# Minibinder variants against a DinB-like domain-containing protein

The target was a DinB-like domain-containing protein from the Bacteroidota/Chlorobiota group.

Target sequence: MNQQEIISQLEQKHQIFIHYITGLSDDSFIFRKEEKWSAGQQLEHICRAVSPLNLAFSLPNFVLKMLFGKANRPSKSYDELVKKYQDKLQNGARATGRFVPPIIKVEQKELLCKKLSKTVDTLNQKIKNYTEQELDTFILPHPLLGKVTIREMLYFTIYHVEHHLGICKRDLEQ

Starting binder sequence: DPALERLAKALAPGFNADYDELARRAESFFASTGLKFDASSLADFEKDPDFLDGSDERSPEPF

This is the structural model for those sequences.
Amino acid sequence: MNQQEIISQLEQKHQIFIHYITGLSDDSFIFRKEEKWSAGQQLEHICRAVSPLNLAFSLPNFVLKMLFGKANRPSKSYDELVKKYQDKLQNGARATGRFVPPIIKVEQKELLCKKLSKTVDTLNQKIKNYTEQELDTFILPHPLLGKVTIREMLYFTIYHVEHHLGICKRDLEQ
Amino acid sequence: DPALERLAKALAPGFNADYDELARRAESFFASTGLKFDASSLADFEKDPDFLDGSDERSPEPF
Repeated sequence: MNQQEIISQLEQKHQIFIHYITGLSDDSFIFRKEEKWSAGQQLEHICRAVSPLNLAFSLPNFVLKMLFGKANRPSKSYDELVKKYQDKLQNGARATGRFVPPIIKVEQKELLCKKLSKTVDTLNQKIKNYTEQELDTFILPHPLLGKVTIREMLYFTIYHVEHHLGICKRDLEQ
Repeated sequence: DPALERLAKALAPGFNADYDELARRAESFFASTGLKFDASSLADFEKDPDFLDGSDERSPEPF
């Protein structure tokens, strides 16, 4: 995917998730199947996964390169990156540390939905400052995937919200 | 340098990165180049609860 396609997919996938969450009853929003995360916790988890990107992309490129280095390989395709993530999940990867959401209350729903929407809008504005070459040149560490290019991190961010939306739907349908 | 320590503290949790390594890289780079990092840009991120505690405690997650 090029920059414009990535921006479009980030907006589309996160808006689909936000609209799904907005449509939940209060009881469904906080419901926990077998001590799993509620839809509210899924929402907070996505916020915590996306927010760090806005900090990293607020930095001048020379600072980002100095902290994390440069890519030594081409970016994976979208499908290849998703496959790597799915393999990590199949091998028992789980959220740790700050990526484990606290219990979320009904009163937080509107604020968190607005926060996620604003966070993604800000991310999409910052992505516009990168050339296609820069998306493949600069890297970030990913908690599960290791060192990835910016393009690969953005591919993860597109799929990650879709993956967690699927979890919400599965757990609430039972 | 307090500004560079703030930068490392803000970045490390969200990327599961080594705080000490980030701080060392930042210190070495800015010392050798004479450049200054303007930490005023970190304030909005430091107010966000997502960035306040970088403790990496392993917790079981529900499936």

Every structure and binding outcome here was predicted, and none was measured.

## Helix 1 and the C-terminal tail

In step 1, the predicted outcome of p.Gly14Glu for target engagement was a large loss against the starting design, the first baseline. Gly14, in binder helix 1, lay just within reach of target Pro52, Arg98 and Phe99. The variant had no reliable pose, but a carboxylate may have been poorly tolerated beside the proline and phenylalanine rings.

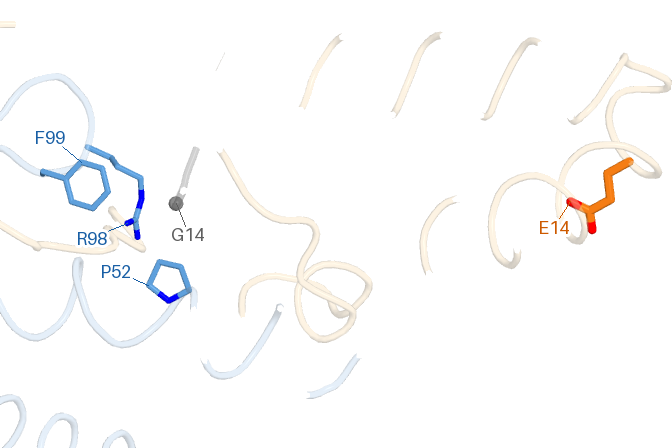
The p.Gly14Glu variant on the baseline pose, with the old residue gray, the new one orange, and target Pro52, Arg98 and Phe99 blue. Here and below, any dashes link polar atoms that lie close in one sampled model; the text counts only contacts that most of the models share.

Given p.Phe15Tyr, the step 2 variant was expected to fall short of the baseline in binding. From helix 1, Phe15 nestled among target Pro52, Leu53, Ala56, Leu140, Pro141 and Met153. The variant could not be placed with confidence; its added hydroxyl probably lacked a partner in this nonpolar pocket.

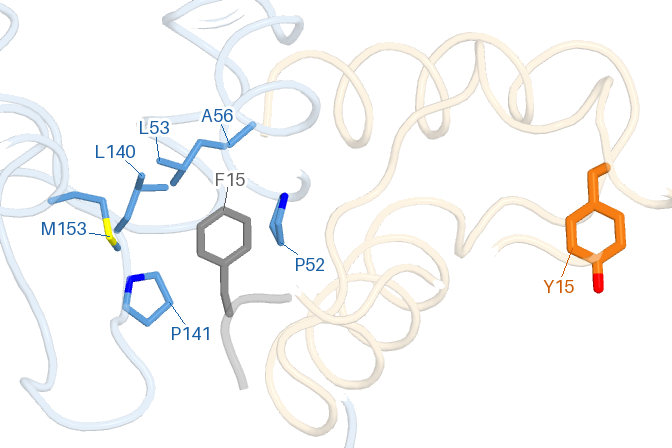
The p.Phe15Tyr variant on the baseline pose, amid target Pro52, Leu53, Ala56, Leu140, Pro141 and Met153.

Step 3 paired p.Gly14Met with p.Pro62Asp, and predicted affinity stayed about flat. Met14 packed against target Pro52 and Arg98, suggesting that size alone did not explain the glutamate result. In the tail, Pro62 had grazed target Trp37, whereas Asp62 met Leu89, His163 and Ile167, hydrogen-bonding to the histidine. Binder Leu11 and Phe15 lost some packing, perhaps offsetting these gains. Neither replacement was kept.

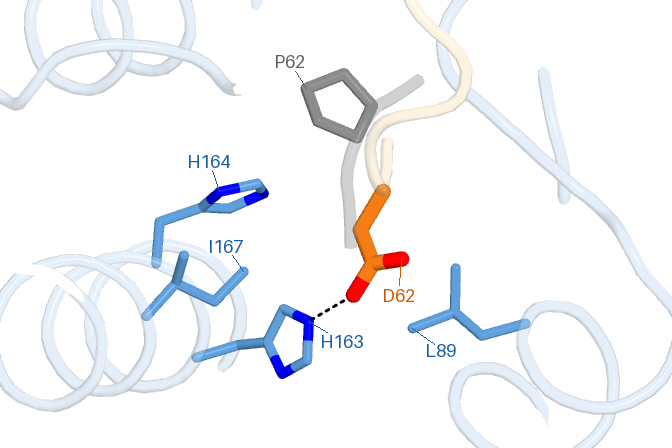
The p.Pro62Asp site near target Leu89, His163, His164 and Ile167, with the old binder laid onto the new pose.

In step 4, the modelled result of p.Ala10Trp was a loss in binding. Ala10, in helix 1, only brushed target Leu55. No dependable pose emerged to explain the loss, though the shape of the fused indole ring may have suited this spot poorly.

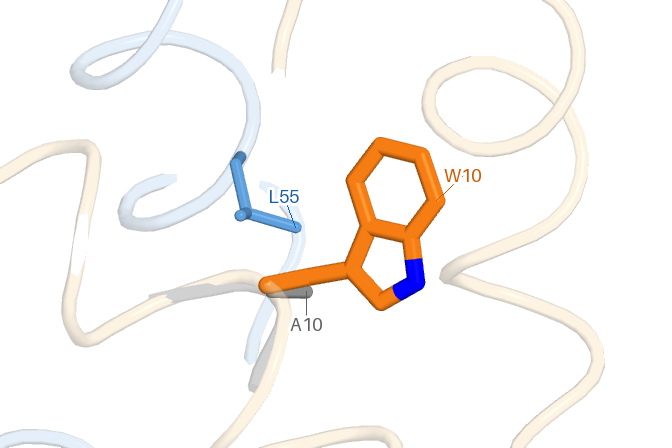
The p.Ala10Trp replacement beside target Leu55.

With p.Leu11Phe, the step 5 variant was expected to bind far less well than the baseline. Leu11 of helix 1 rested on target Leu55, Ala56 and Leu59. The variant's placement was uncertain, but a rigid, flat ring plausibly fitted this aliphatic patch less well than leucine did.

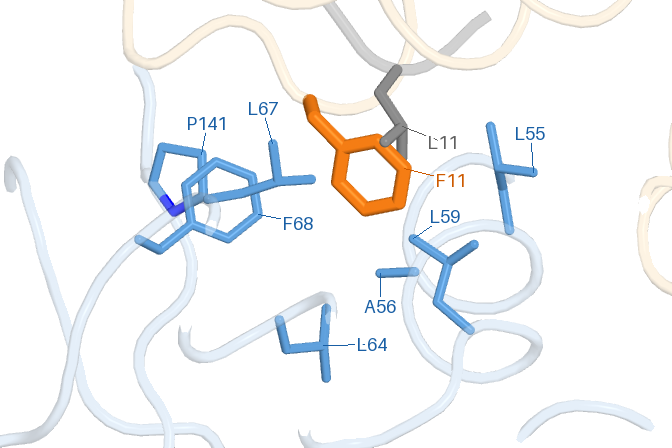
The p.Leu11Phe replacement among target residues including Leu55, Ala56 and Leu59.

## Helices 1 and 2 and the long loop

Step 6 combined p.Arg25Phe and p.Pro62Leu, and predicted affinity went sharply down. Arg25, in helix 2, had lain against target Leu67 and hydrogen-bonded to its backbone, while Pro62 made little contact. A phenylalanine side chain cannot form that bond, but without a trustworthy pose or separate variants, neither replacement could be singled out.

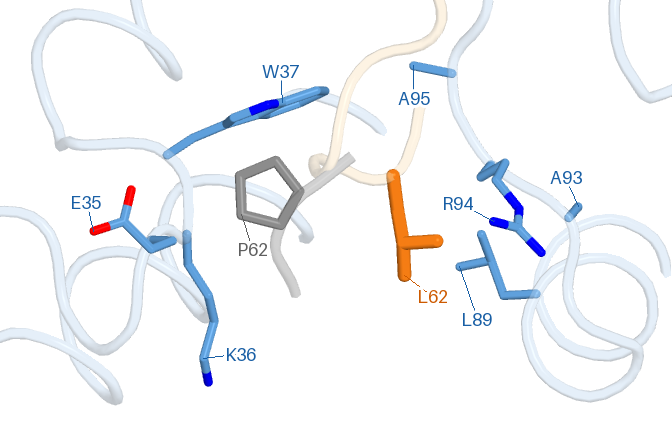
The p.Pro62Leu site on the baseline pose, near target residues including Lys36, Trp37, Leu89 and Ala95.

In step 7, the computed effect of p.Leu11Tyr on engagement was a loss. No convincing pose replaced leucine's fit against target Leu55, Ala56 and Leu59. An aromatic ring again seemed a poor match, though the contacts did not explain why tyrosine cost less than phenylalanine.

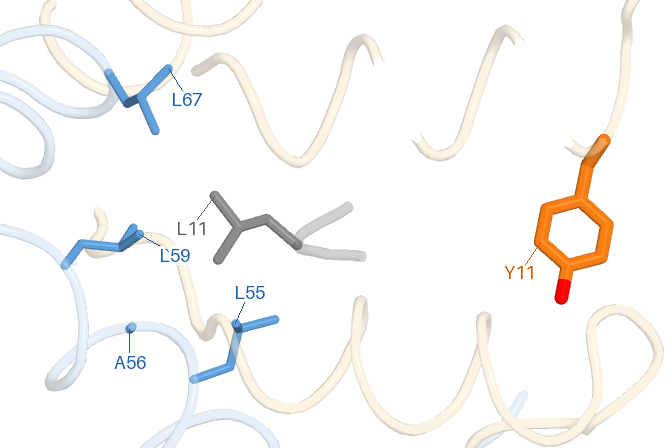
The p.Leu11Tyr variant on the baseline pose, facing target Leu55, Ala56, Leu59 and Leu67.

Given p.Asp53Ser in step 8, binding was expected to roughly equal the baseline's. Asp53, in the long loop after helix 3, had skimmed target Arg98; serine hydrogen-bonded to target Arg48 instead. Binder Phe30 and Ser59 also gained contacts with target Phe62 and Trp37, respectively. These additions brought no clear advantage, and Asp53 stayed.

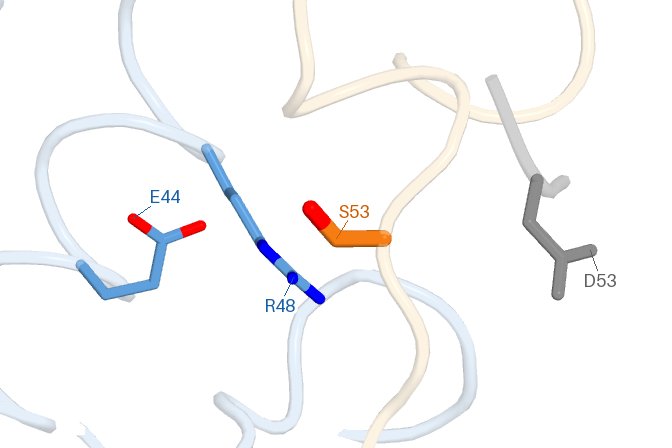
The p.Asp53Ser site near target Glu44 and Arg48, with the old binder laid onto the new pose.

Step 9 made p.Arg25Lys and p.Arg58Glu together, and predicted affinity went down. Arg25 had bonded to the backbone of target Leu67, whereas loop residue Arg58 had no consistent partner. One replacement preserved a charge and the other reversed one, but with the pose unresolved, the contacts offered no explanation.

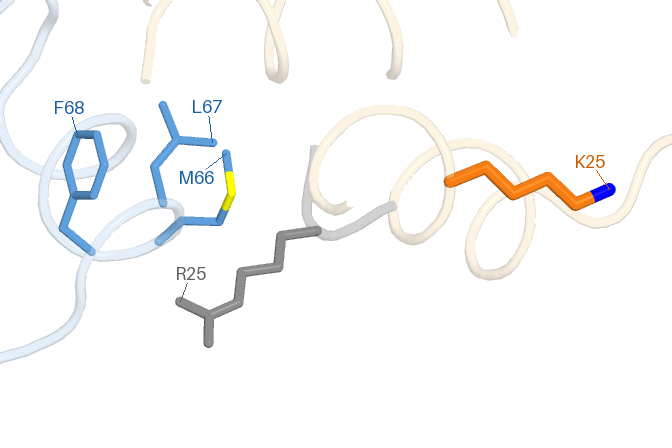
The p.Arg25Lys site on the baseline pose, beside target Met66, Leu67 and Phe68.

In step 10, the predicted outcome of p.Leu7Phe was weaker engagement. Leu7 sat one helical turn from Leu11 and shared target Leu59 with it. The variant had no secure placement; the larger ring may have disturbed the way these leucines meshed.

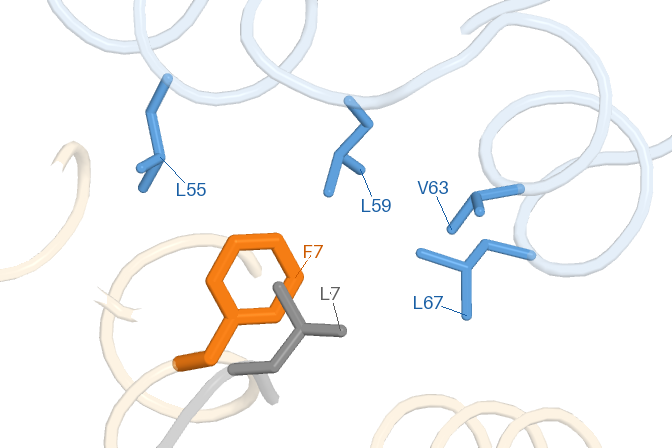
The p.Leu7Phe replacement near target Leu55, Leu59, Val63 and Leu67.

## The loop facing target Arg48 and Lys115

Given p.Asp50Thr, the step 11 variant was expected to surpass the baseline in binding. Asp50 had formed a salt bridge with target Lys115 and a hydrogen bond with Ser51, but lay close to the target's negatively charged Glu44. Threonine gave up both bonds while keeping the packing against target Arg48 and a backbone hydrogen bond to Arg98. Relief of charge repulsion probably outweighed those losses. This variant became the baseline.

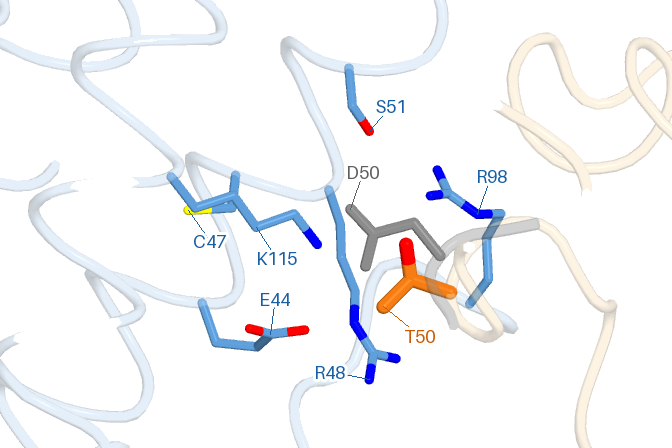
The p.Asp50Thr replacement among target Glu44, Cys47, Arg48, Ser51, Arg98 and Lys115.

Step 12 introduced p.Asp48Ile, and computed affinity fell steeply. Binder Asp48 had formed a salt bridge with target Lys115, which isoleucine cannot do, and the variant lacked a credible pose. Unlike the nearby charge removed in step 11, this one appeared to be needed.

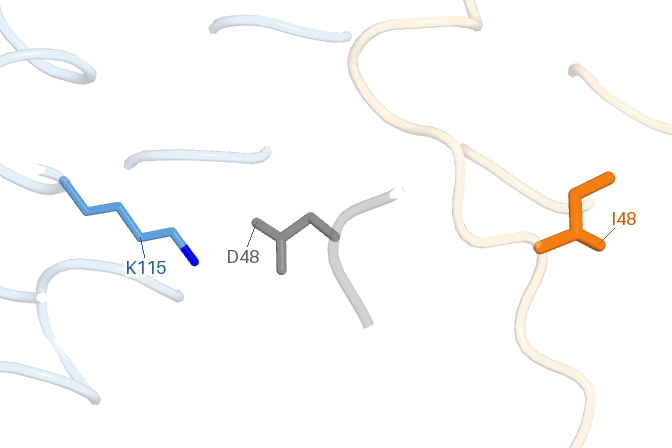
The p.Asp48Ile variant on the baseline pose, beside target Lys115.

## The helical face and its edges

In step 13, the modelled consequence of p.Leu11Asp was a large loss in binding. Leucine had covered target Leu55, Ala56 and Leu59. The variant could not be positioned reliably, probably because aspartate both removed hydrophobic packing and brought a charge to a nonpolar surface.

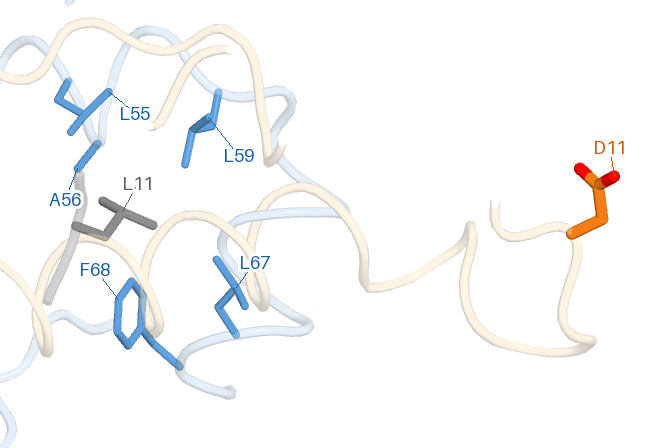
The p.Leu11Asp variant on the baseline pose, facing target Leu55, Ala56, Leu59, Leu67 and Phe68.

With p.Leu11Ile and p.Phe15Asn, the step 14 variant was expected to fall far short of the baseline in binding. Both original side chains had packed around target Ala56, and no firm pose remained. Small, polar asparagine probably left the Phe15 pocket unfilled, and beta-branched isoleucine is less suited to helices than leucine, but their effects could not be separated.

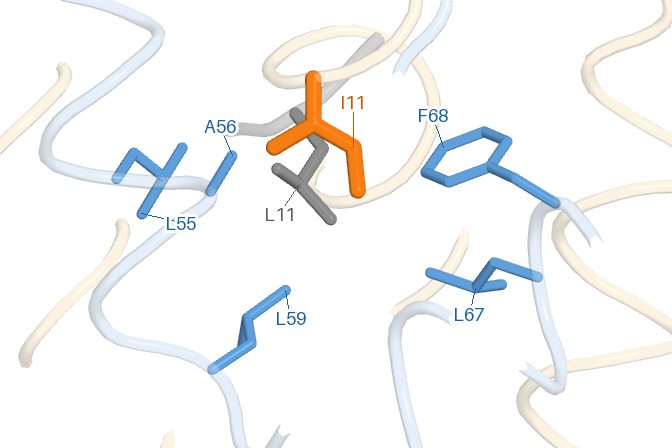
The p.Leu11Ile replacement near target Leu55, Ala56, Leu59, Leu67 and Phe68.

Step 15 joined p.Pro13Ala with p.Ser41Val, and predicted affinity went up. Pro13 had leaned on target Arg98, which alanine hardly reached. In helix 3, Ser41 had grazed target Ser58, and valine grazed Leu59 as well. Binder Leu11 gained packing against target Phe68, while binder Asn16 lost its contact with target Pro143. Alanine may have steadied helix 1, or valine may have suited the nonpolar edge; neither was tested alone. Both entered the baseline.

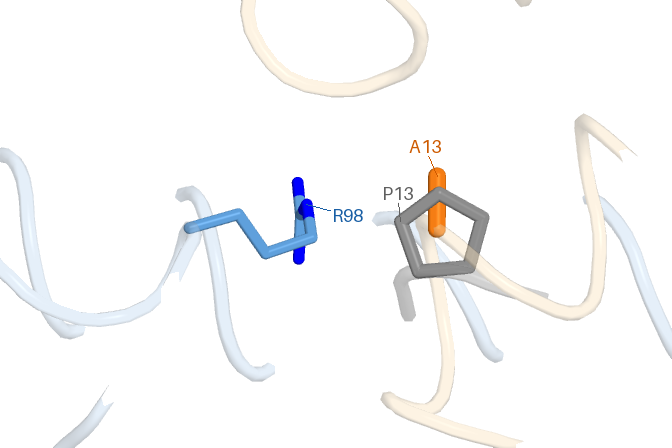
The p.Pro13Ala replacement beside target Arg98.

In step 16, the predicted outcome of p.Leu35Arg for engagement was essentially no change. This loop position lay against target Phe62 before and after, so arginine's hydrocarbon stem presumably stood in for leucine. The baseline kept Leu35.

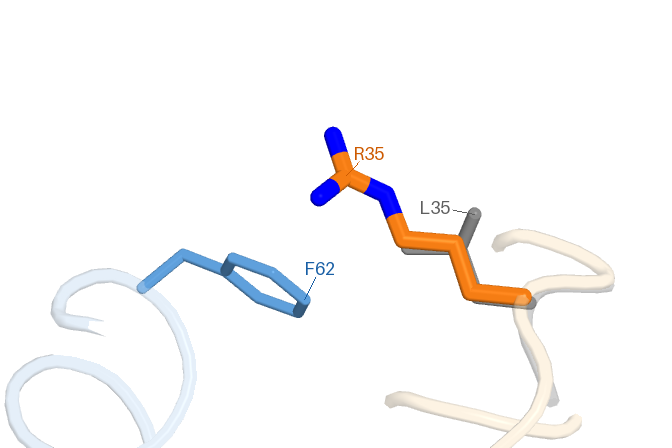
The p.Leu35Arg replacement beside target Phe62.

Given p.Arg25Lys alone, the step 17 variant was expected to bind about as well as the baseline. Lysine preserved both the packing against target Leu67 and the hydrogen bond to its backbone. This hinted that p.Arg58Glu had caused the loss in step 9, although the baselines differed. Arg25 was retained.

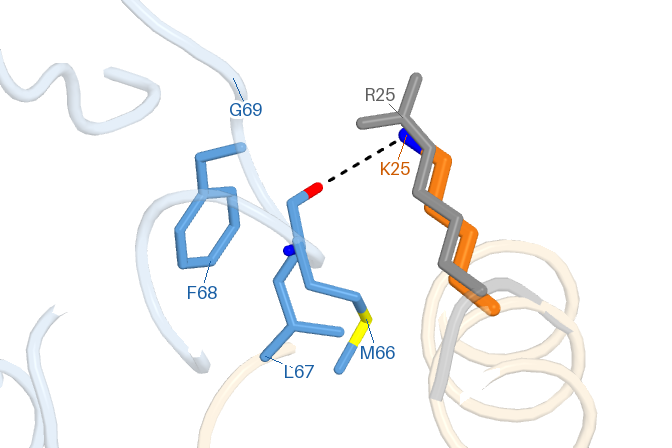
The p.Arg25Lys replacement near target Met66, Leu67, Phe68 and Gly69.

Step 18 introduced p.Leu42Arg, and modelled affinity dropped sharply. Leu42, in helix 3, had lightly touched target Leu55, while arginine found no lasting partner. Binder Phe15, Asn16 and Val41 gained packing, so the contacts did not account for the drop. Leucine may have supported the binder's own fold.

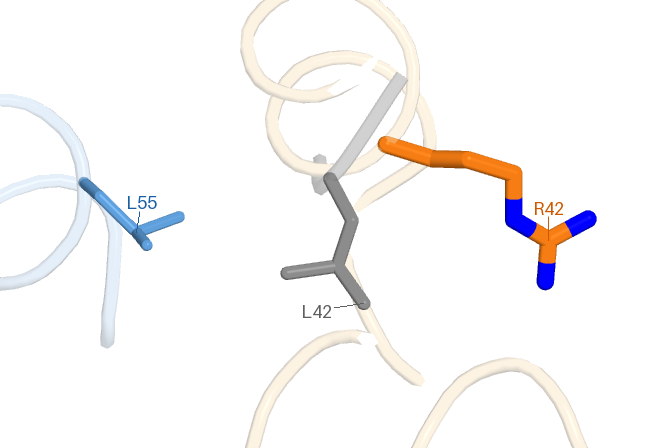
The p.Leu42Arg replacement near target Leu55.

In step 19, the predicted outcome of p.Ala10Tyr for engagement was a large improvement. Like alanine, tyrosine only brushed target Leu55, and the contact changes lay in the long loop. Binder Thr50 gained a hydrogen bond to target Lys115, Phe51 took over from it the backbone hydrogen bond to target Arg98, and the Asp53 backbone bonded to target Arg48. The benefit may therefore have been indirect. The contacts left unexplained why tryptophan had fared worse on an earlier baseline. Tyr10 was kept.

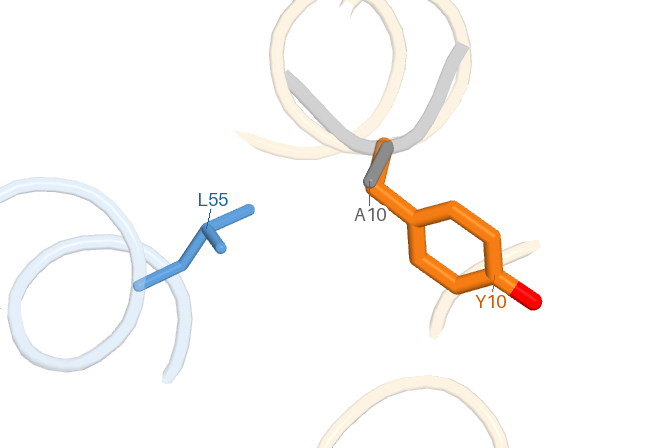
The p.Ala10Tyr replacement beside target Leu55.

## The whole interface

The best design carried p.Ala10Tyr, p.Pro13Ala, p.Ser41Val and p.Asp50Thr. It was predicted to bind far better than the start, with a confidently modelled interface.

Final binder sequence: DPALERLAKYLAAGFNADYDELARRAESFFASTGLKFDASVLADFEKDPTFLDGSDERSPEPF

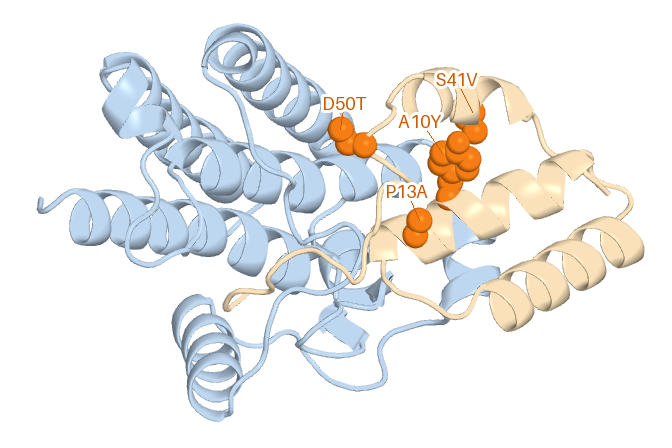
The final complex, with the target pale blue, the binder pale orange and side chains that differ from the start as orange spheres.

The predictions favored a closely fitted hydrophobic face: binder Leu7 and Leu11 against target Leu59, and Phe15 in the pocket around target Pro52 and Pro141. Binder Leu22, Phe29, Phe37, Phe45 and Phe51 extended that face, and in the final model Phe63 anchored the tail among target His45, Phe156 and His160. Position 25 accepted arginine or lysine as a hydrogen-bond donor, and position 35 accepted leucine or arginine.

They also favored acidic Asp48 opposite target Lys115, neutral Thr50 near target Glu44, Tyr10, and Ala13 together with Val41. They disfavored phenylalanine at binder position 7, tryptophan at 10, aromatic or acidic residues at 11, glutamate at 14, added polarity at 15, arginine at 42 and isoleucine at 48.